Side-chain choices in a nanobody against propanediol dehydratase

The target is a propanediol dehydratase from Syntrophomonadaceae, possibly a single domain of it, and the binder is a 118-residue nanobody.

Target sequence: MRDLTAKETLSIVVCHEDGESARQLAEYASRGIEEEHMPVLLLPVATGNSIELARLACETSLLAVGVGIDQQGSISLTHFQMPADKPVLHAPSGSDTRKARLMGGNAARLYKRIPFIFE

Starting design: QVQLQESGGGLVQAGGSLRLSCAASGTSVSKYFIGWYRQAPGKERELVAGIASSGITLYADSVKSRFTISRDNAKNTVYLQMNSLKPEDTAVYYCAAAKYPGRPILYWGQGTQVTVSS

A model of the two together, with the target as the first chain:
Amino acid sequence: MRDLTAKETLSIVVCHEDGESARQLAEYASRGIEEEHMPVLLLPVATGNSIELARLACETSLLAVGVGIDQQGSISLTHFQMPADKPVLHAPSGSDTRKARLMGGNAARLYKRIPFIFE
Amino acid sequence: QVQLQESGGGLVQAGGSLRLSCAASGTSVSKYFIGWYRQAPGKERELVAGIASSGITLYADSVKSRFTISRDNAKNTVYLQMNSLKPEDTAVYYCAAAKYPGRPILYWGQGTQVTVSS
Repeated sequence: MRDLTAKETLSIVVCHEDGESARQLAEYASRGIEEEHMPVLLLPVATGNSIELARLACETSLLAVGVGIDQQGSISLTHFQMPADKPVLHAPSGSDTRKARLMGGNAARLYKRIPFIFE
Repeated sequence: QVQLQESGGGLVQAGGSLRLSCAASGTSVSKYFIGWYRQAPGKERELVAGIASSGITLYADSVKSRFTISRDNAKNTVYLQMNSLKPEDTAVYYCAAAKYPGRPILYWGQGTQVTVSS
């Protein structure tokens, strides 16, 4: 884990479980955020489901927006103002890289307060 | 008034183990992100491990799989189990509390010296 600073946490945070599956999805979610011209910080953690990880992510983020990704391929997007157990968007297990990239774009759109994109 | 008190530091041979304790008073450890930080001579203070209020744990890559952070809410204490210690783990170890990860540290402990001899 890297030393977290205020500058680094002035980003949308993507929190993901250790493991190749979650890491790959997190990389694609990060691309989606960057395509919307927003900064992103990846935060790998030992274990957690996507809803728990999205909560930690939005709490870590000074932009108050977080994405959580677990090894089952579930992806959640939330905002600090949401209840801890009620993400703004939730993709069930088995998400692919296309869905991860879309979720990242929607994380940026959540911060900007513009409509989500679904395909 | 919130206070954090570390204990468990000392001198240990390479390959050995130590357990650090961070006992809190004046609040519950479960309300904070509690981190263990270390500072070796001539180096900047770095986060080693953390535990969020939710119980999710974070580790620096340099200590992953060798160190384990845990929390005992009944004892209001956070632990750092350090296994397979190396000379490069030699540092002063500090316990610290913040509201959330990456936010300014609200409370620091006094630090405990860990020295790993070869």

Residues are numbered sequentially along each chain, without an antibody numbering scheme. All structures and effects described here are computed predictions, and no binding has been measured.

The starting design sits against the target using two loops and some framework. In CDR2, I56 rests against target V45, on a strand, and target E52 and L56, on a helix. Binder L58 touches target M1 and V45, and binder Y59 shares a backbone hydrogen bond with target M1. In CDR3, Y100 lies against target E59 and F80, P101 meets target L56, and R103 hydrogen-bonds to the backbone of target E59 while leaning on target L62. From the framework, L47 and A60 touch target M1, and K64 forms a salt bridge with target D18.

Each variant is built on, and compared with, the best design so far, called the parent sequence.

1. Predicted binding strength for the P101A variant seems level with that of the parent sequence. In CDR3, proline contacts target L56, whereas alanine only grazes target E59 and T60. The proline ring and its contact therefore appear to contribute little. The parent sequence is unchanged.

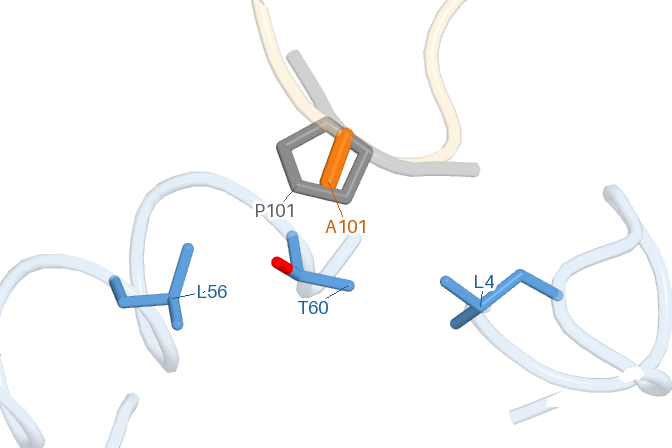
P101A beside target L4, L56 and T60, with the old side chain in gray, the new one in orange and target residues in blue. Throughout, dashed lines are the polar contacts of just the one model drawn; the text follows the consensus of the predictions, so the two can differ.

2. The I56M variant's modelled engagement with the target fades sharply. Isoleucine sits against target V45, E52 and L56, but with methionine the complex has no reliable arrangement. Both residues are hydrophobic, so shape may be the issue: methionine is longer, unbranched and more flexible.

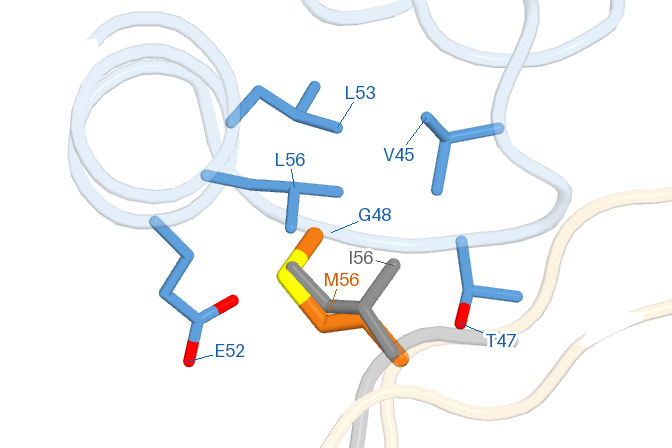
I56M with target V45, E52, L53 and L56.

3. If I56V is applied to the binder, binding is expected to go down. Valine keeps the contacts with target V45 and L56 and touches target L53, but loses target E52. It branches next to the backbone as isoleucine does, which may preserve the docking, while being one carbon shorter probably leaves the site underfilled.

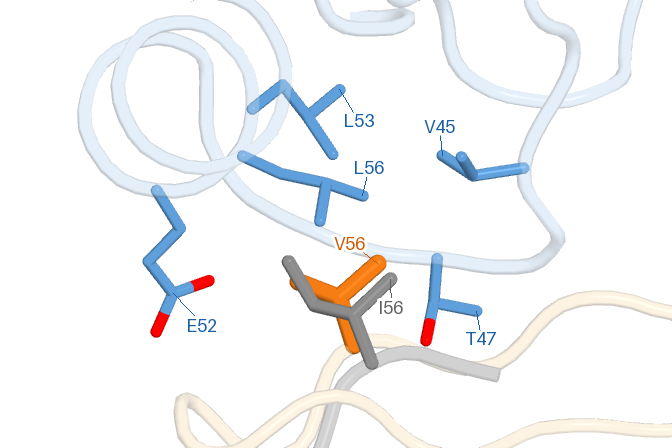
I56V with target V45, E52, L53 and L56.

4. Predicted binding for the G50L variant is far weaker than for the parent sequence. This CDR2 glycine has no consistent contact with the target, yet leucine leaves the binder without a dependable placement. The contacts do not explain this, though a bulky side chain may crowd its neighbours.

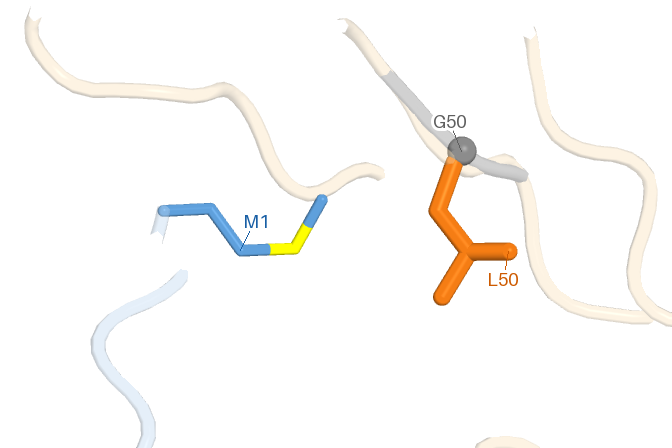
G50L laid onto the parent's pose, near target M1.

5. The Y100W+R103K variant's engagement with the target is predicted to fall steeply. In the parent, Y100 contacts target E59 and F80, and R103 binds the target E59 backbone and touches target L62. The variant yields no trustworthy complex. Tryptophan adds bulk, and lysine keeps the charge without arginine's flat hydrogen-bonding group, but the two effects cannot be separated.

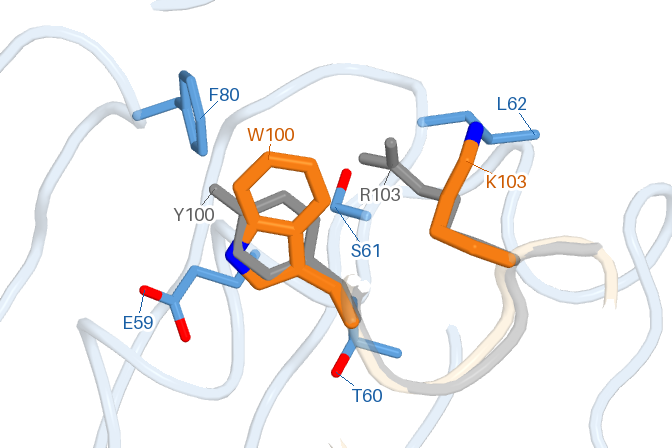
Y100W+R103K laid onto the parent's pose, with target E59, T60, L62 and F80.

6. With G102A applied, predicted binding goes down. The CDR3 glycine brushes target L4, T5, A6 and T9. Alanine makes firmer contact with target L4, but binder A60 loses its contact with target M1. The added methyl group may nudge the binder aside, showing how a local gain can carry a cost elsewhere.

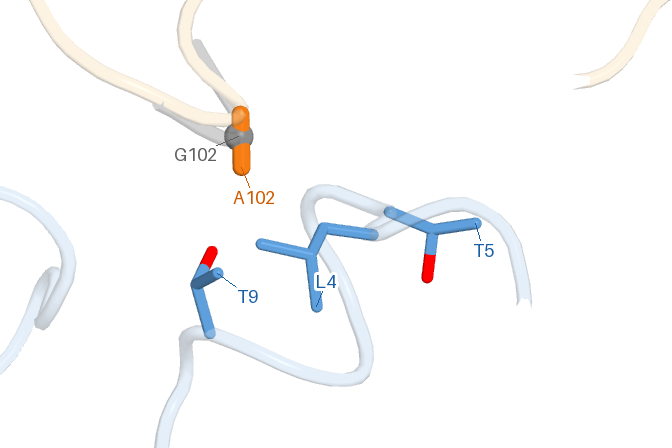
G102A with target L4, T5 and T9.

7. Computed binding strength for the Y100R variant is much lower than for the parent sequence. Tyrosine lies against target E59 and F80, and one might expect arginine to pair with that glutamate. Instead, no well-defined binding mode emerges. A long, charged side chain seems to suit this spot poorly, despite the nearby acid.

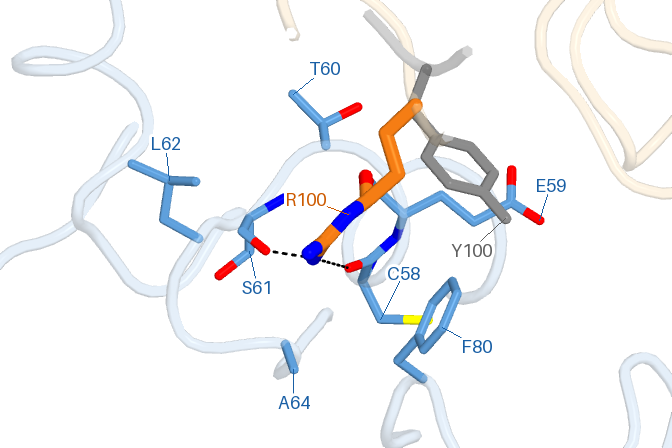
Y100R with target E59, T60, L62 and F80.

8. The I56G+R103N variant's predicted engagement drops heavily. Glycine removes the side chain that meets target V45, E52 and L56, and asparagine is probably too short to reach the target E59 backbone and L62 as arginine does. The binder's position becomes uncertain, and either substitution, or both, could be responsible.

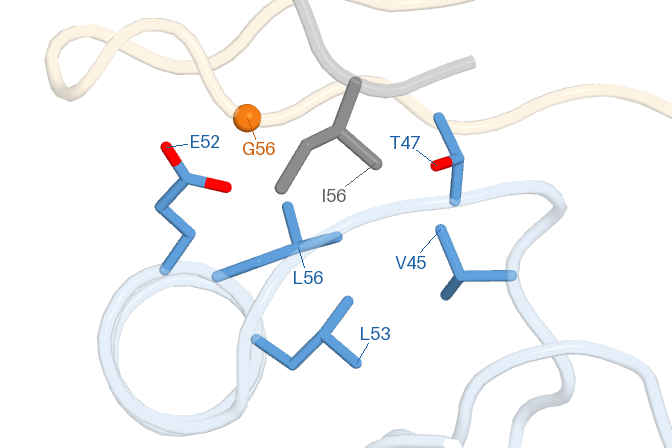
I56G with target V45, E52, L53 and L56.

9. If L58R is applied, binding is expected to go down a long way. This CDR2 leucine contacts target M1 and V45, and with arginine no convincing complex forms. A charged group is plausibly a poor partner for these two nonpolar side chains.

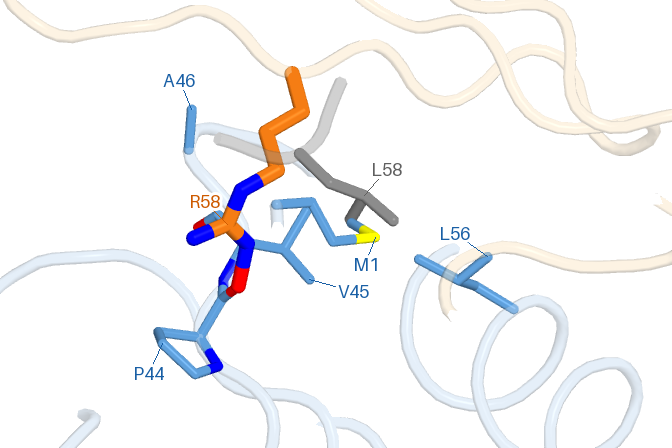
L58R with target M1, P44, V45 and L56.

10. Modelled binding for the L58V variant is also far weaker than for the parent sequence. Valine is nonpolar, like the leucine that meets target M1 and V45, yet the docking is again unreliable. Taken with L58R, this suggests that the position needs leucine's reach and shape as well as its hydrophobicity.

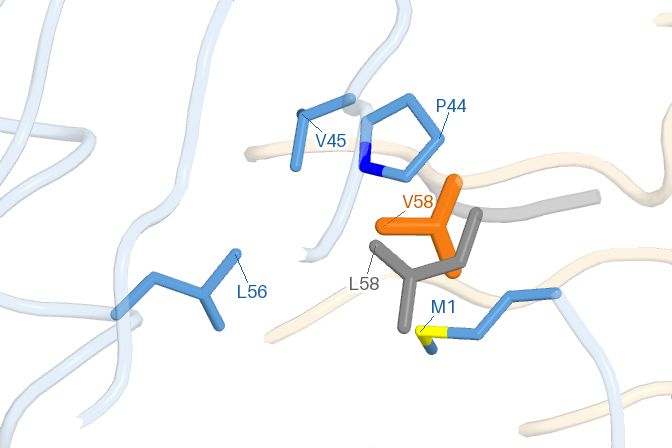
L58V with target M1, P44, V45 and L56.

11. The Y100V variant's predicted engagement with the target intensifies. Valine gives up tyrosine's contact with target F80, keeps target E59 and adds target T60. Elsewhere, binder I56 gains target L53, and binder R103 gains a hydrogen bond to the target T60 backbone. A compact side chain may let the binder settle closer, which would fit the poor results of the variants carrying tryptophan or arginine here. This variant becomes the parent sequence.

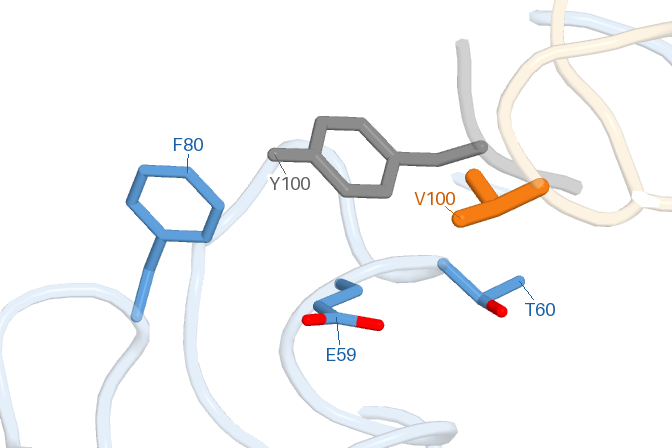
Y100V with target E59, T60 and F80.

12. If T57D+P101I is applied, predicted binding goes up. Binder position 57 has a backbone hydrogen bond with target A46 as either threonine or aspartate. At position 101, isoleucine trades proline's contact with target L56 for target L4, L43 and T60. Filling this largely nonpolar patch is a plausible source of the gain, and alanine would be too small to do so, but neither substitution is tested alone. Both join Y100V in the parent sequence.

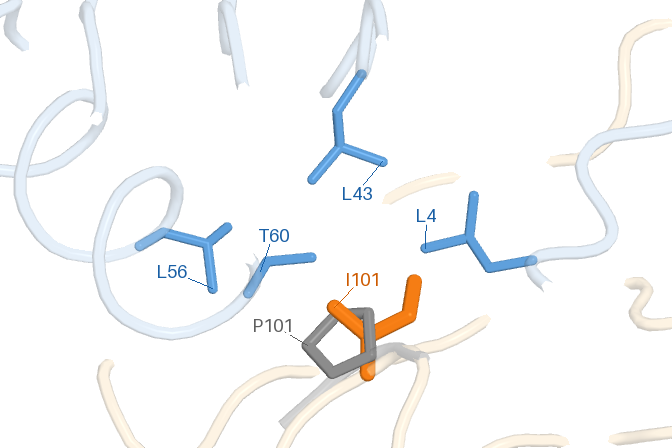
P101I with target L4, L43, L56 and T60.

13. Predicted binding strength for the Y59Q variant is far below that of the parent sequence. By this stage the CDR2 tyrosine rests against target A46. Glutamine loses that contact and only skims target M1, and a new contact between binder L58 and target L43 does not compensate. The ring probably offers a broad surface that a flexible amide cannot supply.

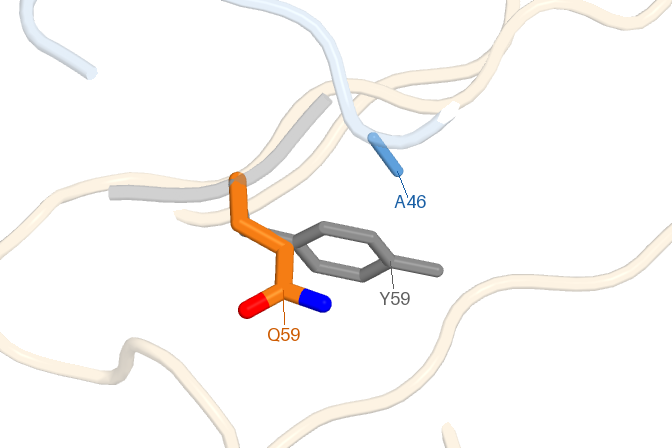
Y59Q with target A46.

14. The I56V variant, now built on the updated parent, again shows fading engagement in the prediction. Isoleucine contacts target V45, E52, L53 and L56, and valine retains all but E52. Binder D57 gains a hydrogen bond to target T47, without making up the loss. The preference for isoleucine thus holds in both backgrounds.

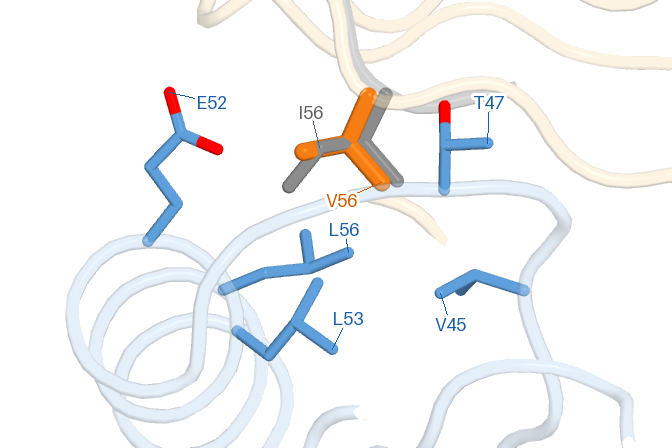
I56V with target V45, T47, E52, L53 and L56.

15. If R103S is applied, binding is expected to go down drastically. Arginine hydrogen-bonds to the backbone of target E59 and T60, at the end of a helix, and lies against target L62. With serine, the binder finds no settled position. Serine can donate a hydrogen bond but probably cannot span the distance. Because this substitution is made alone, it points directly to the value of R103.

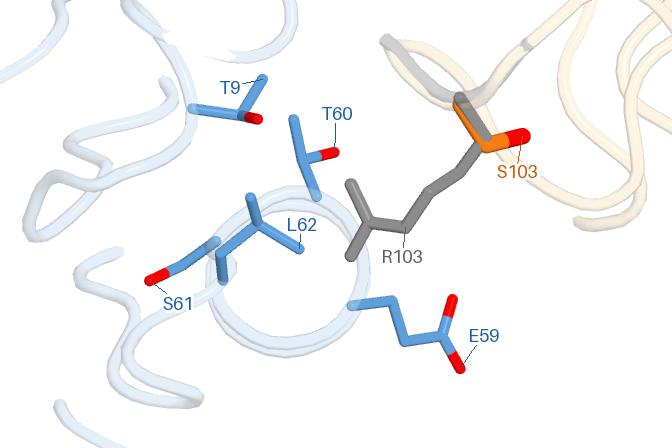
R103S laid onto the parent's pose, with target E59, T60, S61 and L62.

16. Computed binding for the I56N variant is much weaker than for the parent sequence. Isoleucine's contacts with target V45, E52, L53 and L56 give way to an ill-defined complex. Asparagine is not far from isoleucine in size, but its polar amide is likely costly to bury among valine and leucine side chains.

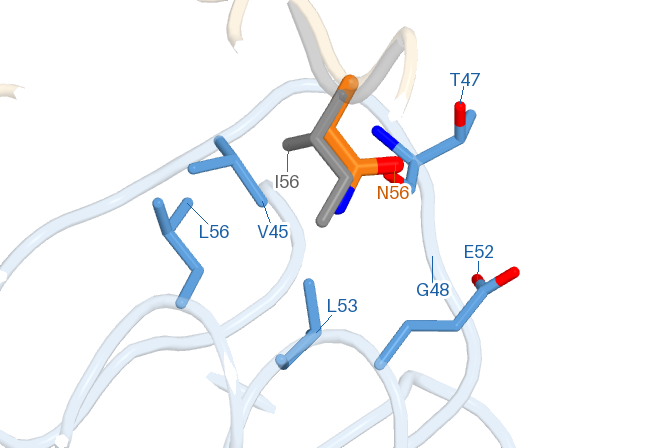
I56N with target V45, E52, L53 and L56.

The best design overall is variant 12, which carries T57D+Y100V+P101I. It is predicted to bind far better than the starting design, and its interface is modelled with confidence.

Final design: QVQLQESGGGLVQAGGSLRLSCAASGTSVSKYFIGWYRQAPGKERELVAGIASSGIDLYADSVKSRFTISRDNAKNTVYLQMNSLKPEDTAVYYCAAAKVIGRPILYWGQGTQVTVSS

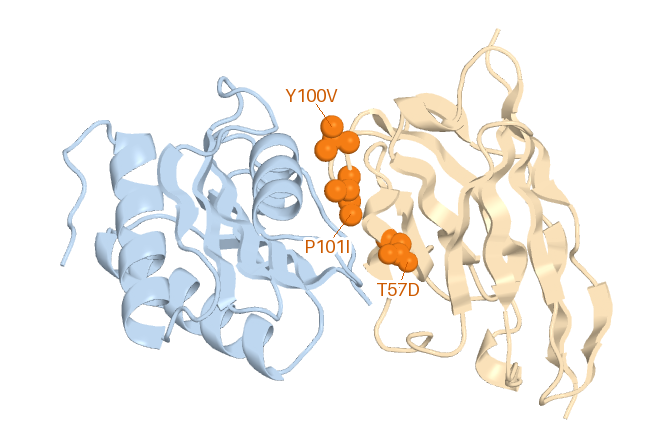
The whole final complex, with the target in pale blue, the binder in pale orange and the side chains that differ from the start as orange spheres.

Against this target, the predictions favor closely fitted nonpolar side chains supported by hydrogen bonds to the target's backbone. In CDR2, they favor isoleucine at 56 against target V45, E52, L53 and L56, leucine at 58 against target V45, and tyrosine at 59 against target A46. Binder D57 bonds to target A46 through its backbone, and the value of its side chain is unresolved. In CDR3, they favor a compact valine at 100 against target E59 and T60, and a long arginine at 103 that reaches the backbone of those same residues. Isoleucine at 101, facing target L4, L43 and T60, is favored in combination with D57. The framework contacts of A60 with target M1 and K64 with target D18 are present in the final design, though neither position is varied.

The predictions argue against enlarging the binder's glycines at 50 and 102, placing arginine at 58 or 100, introducing a polar amide at 56 or 59, and shortening R103. Even conservative nonpolar swaps at 56 and 58 are disfavored, so shape appears to matter there as much as hydrophobicity.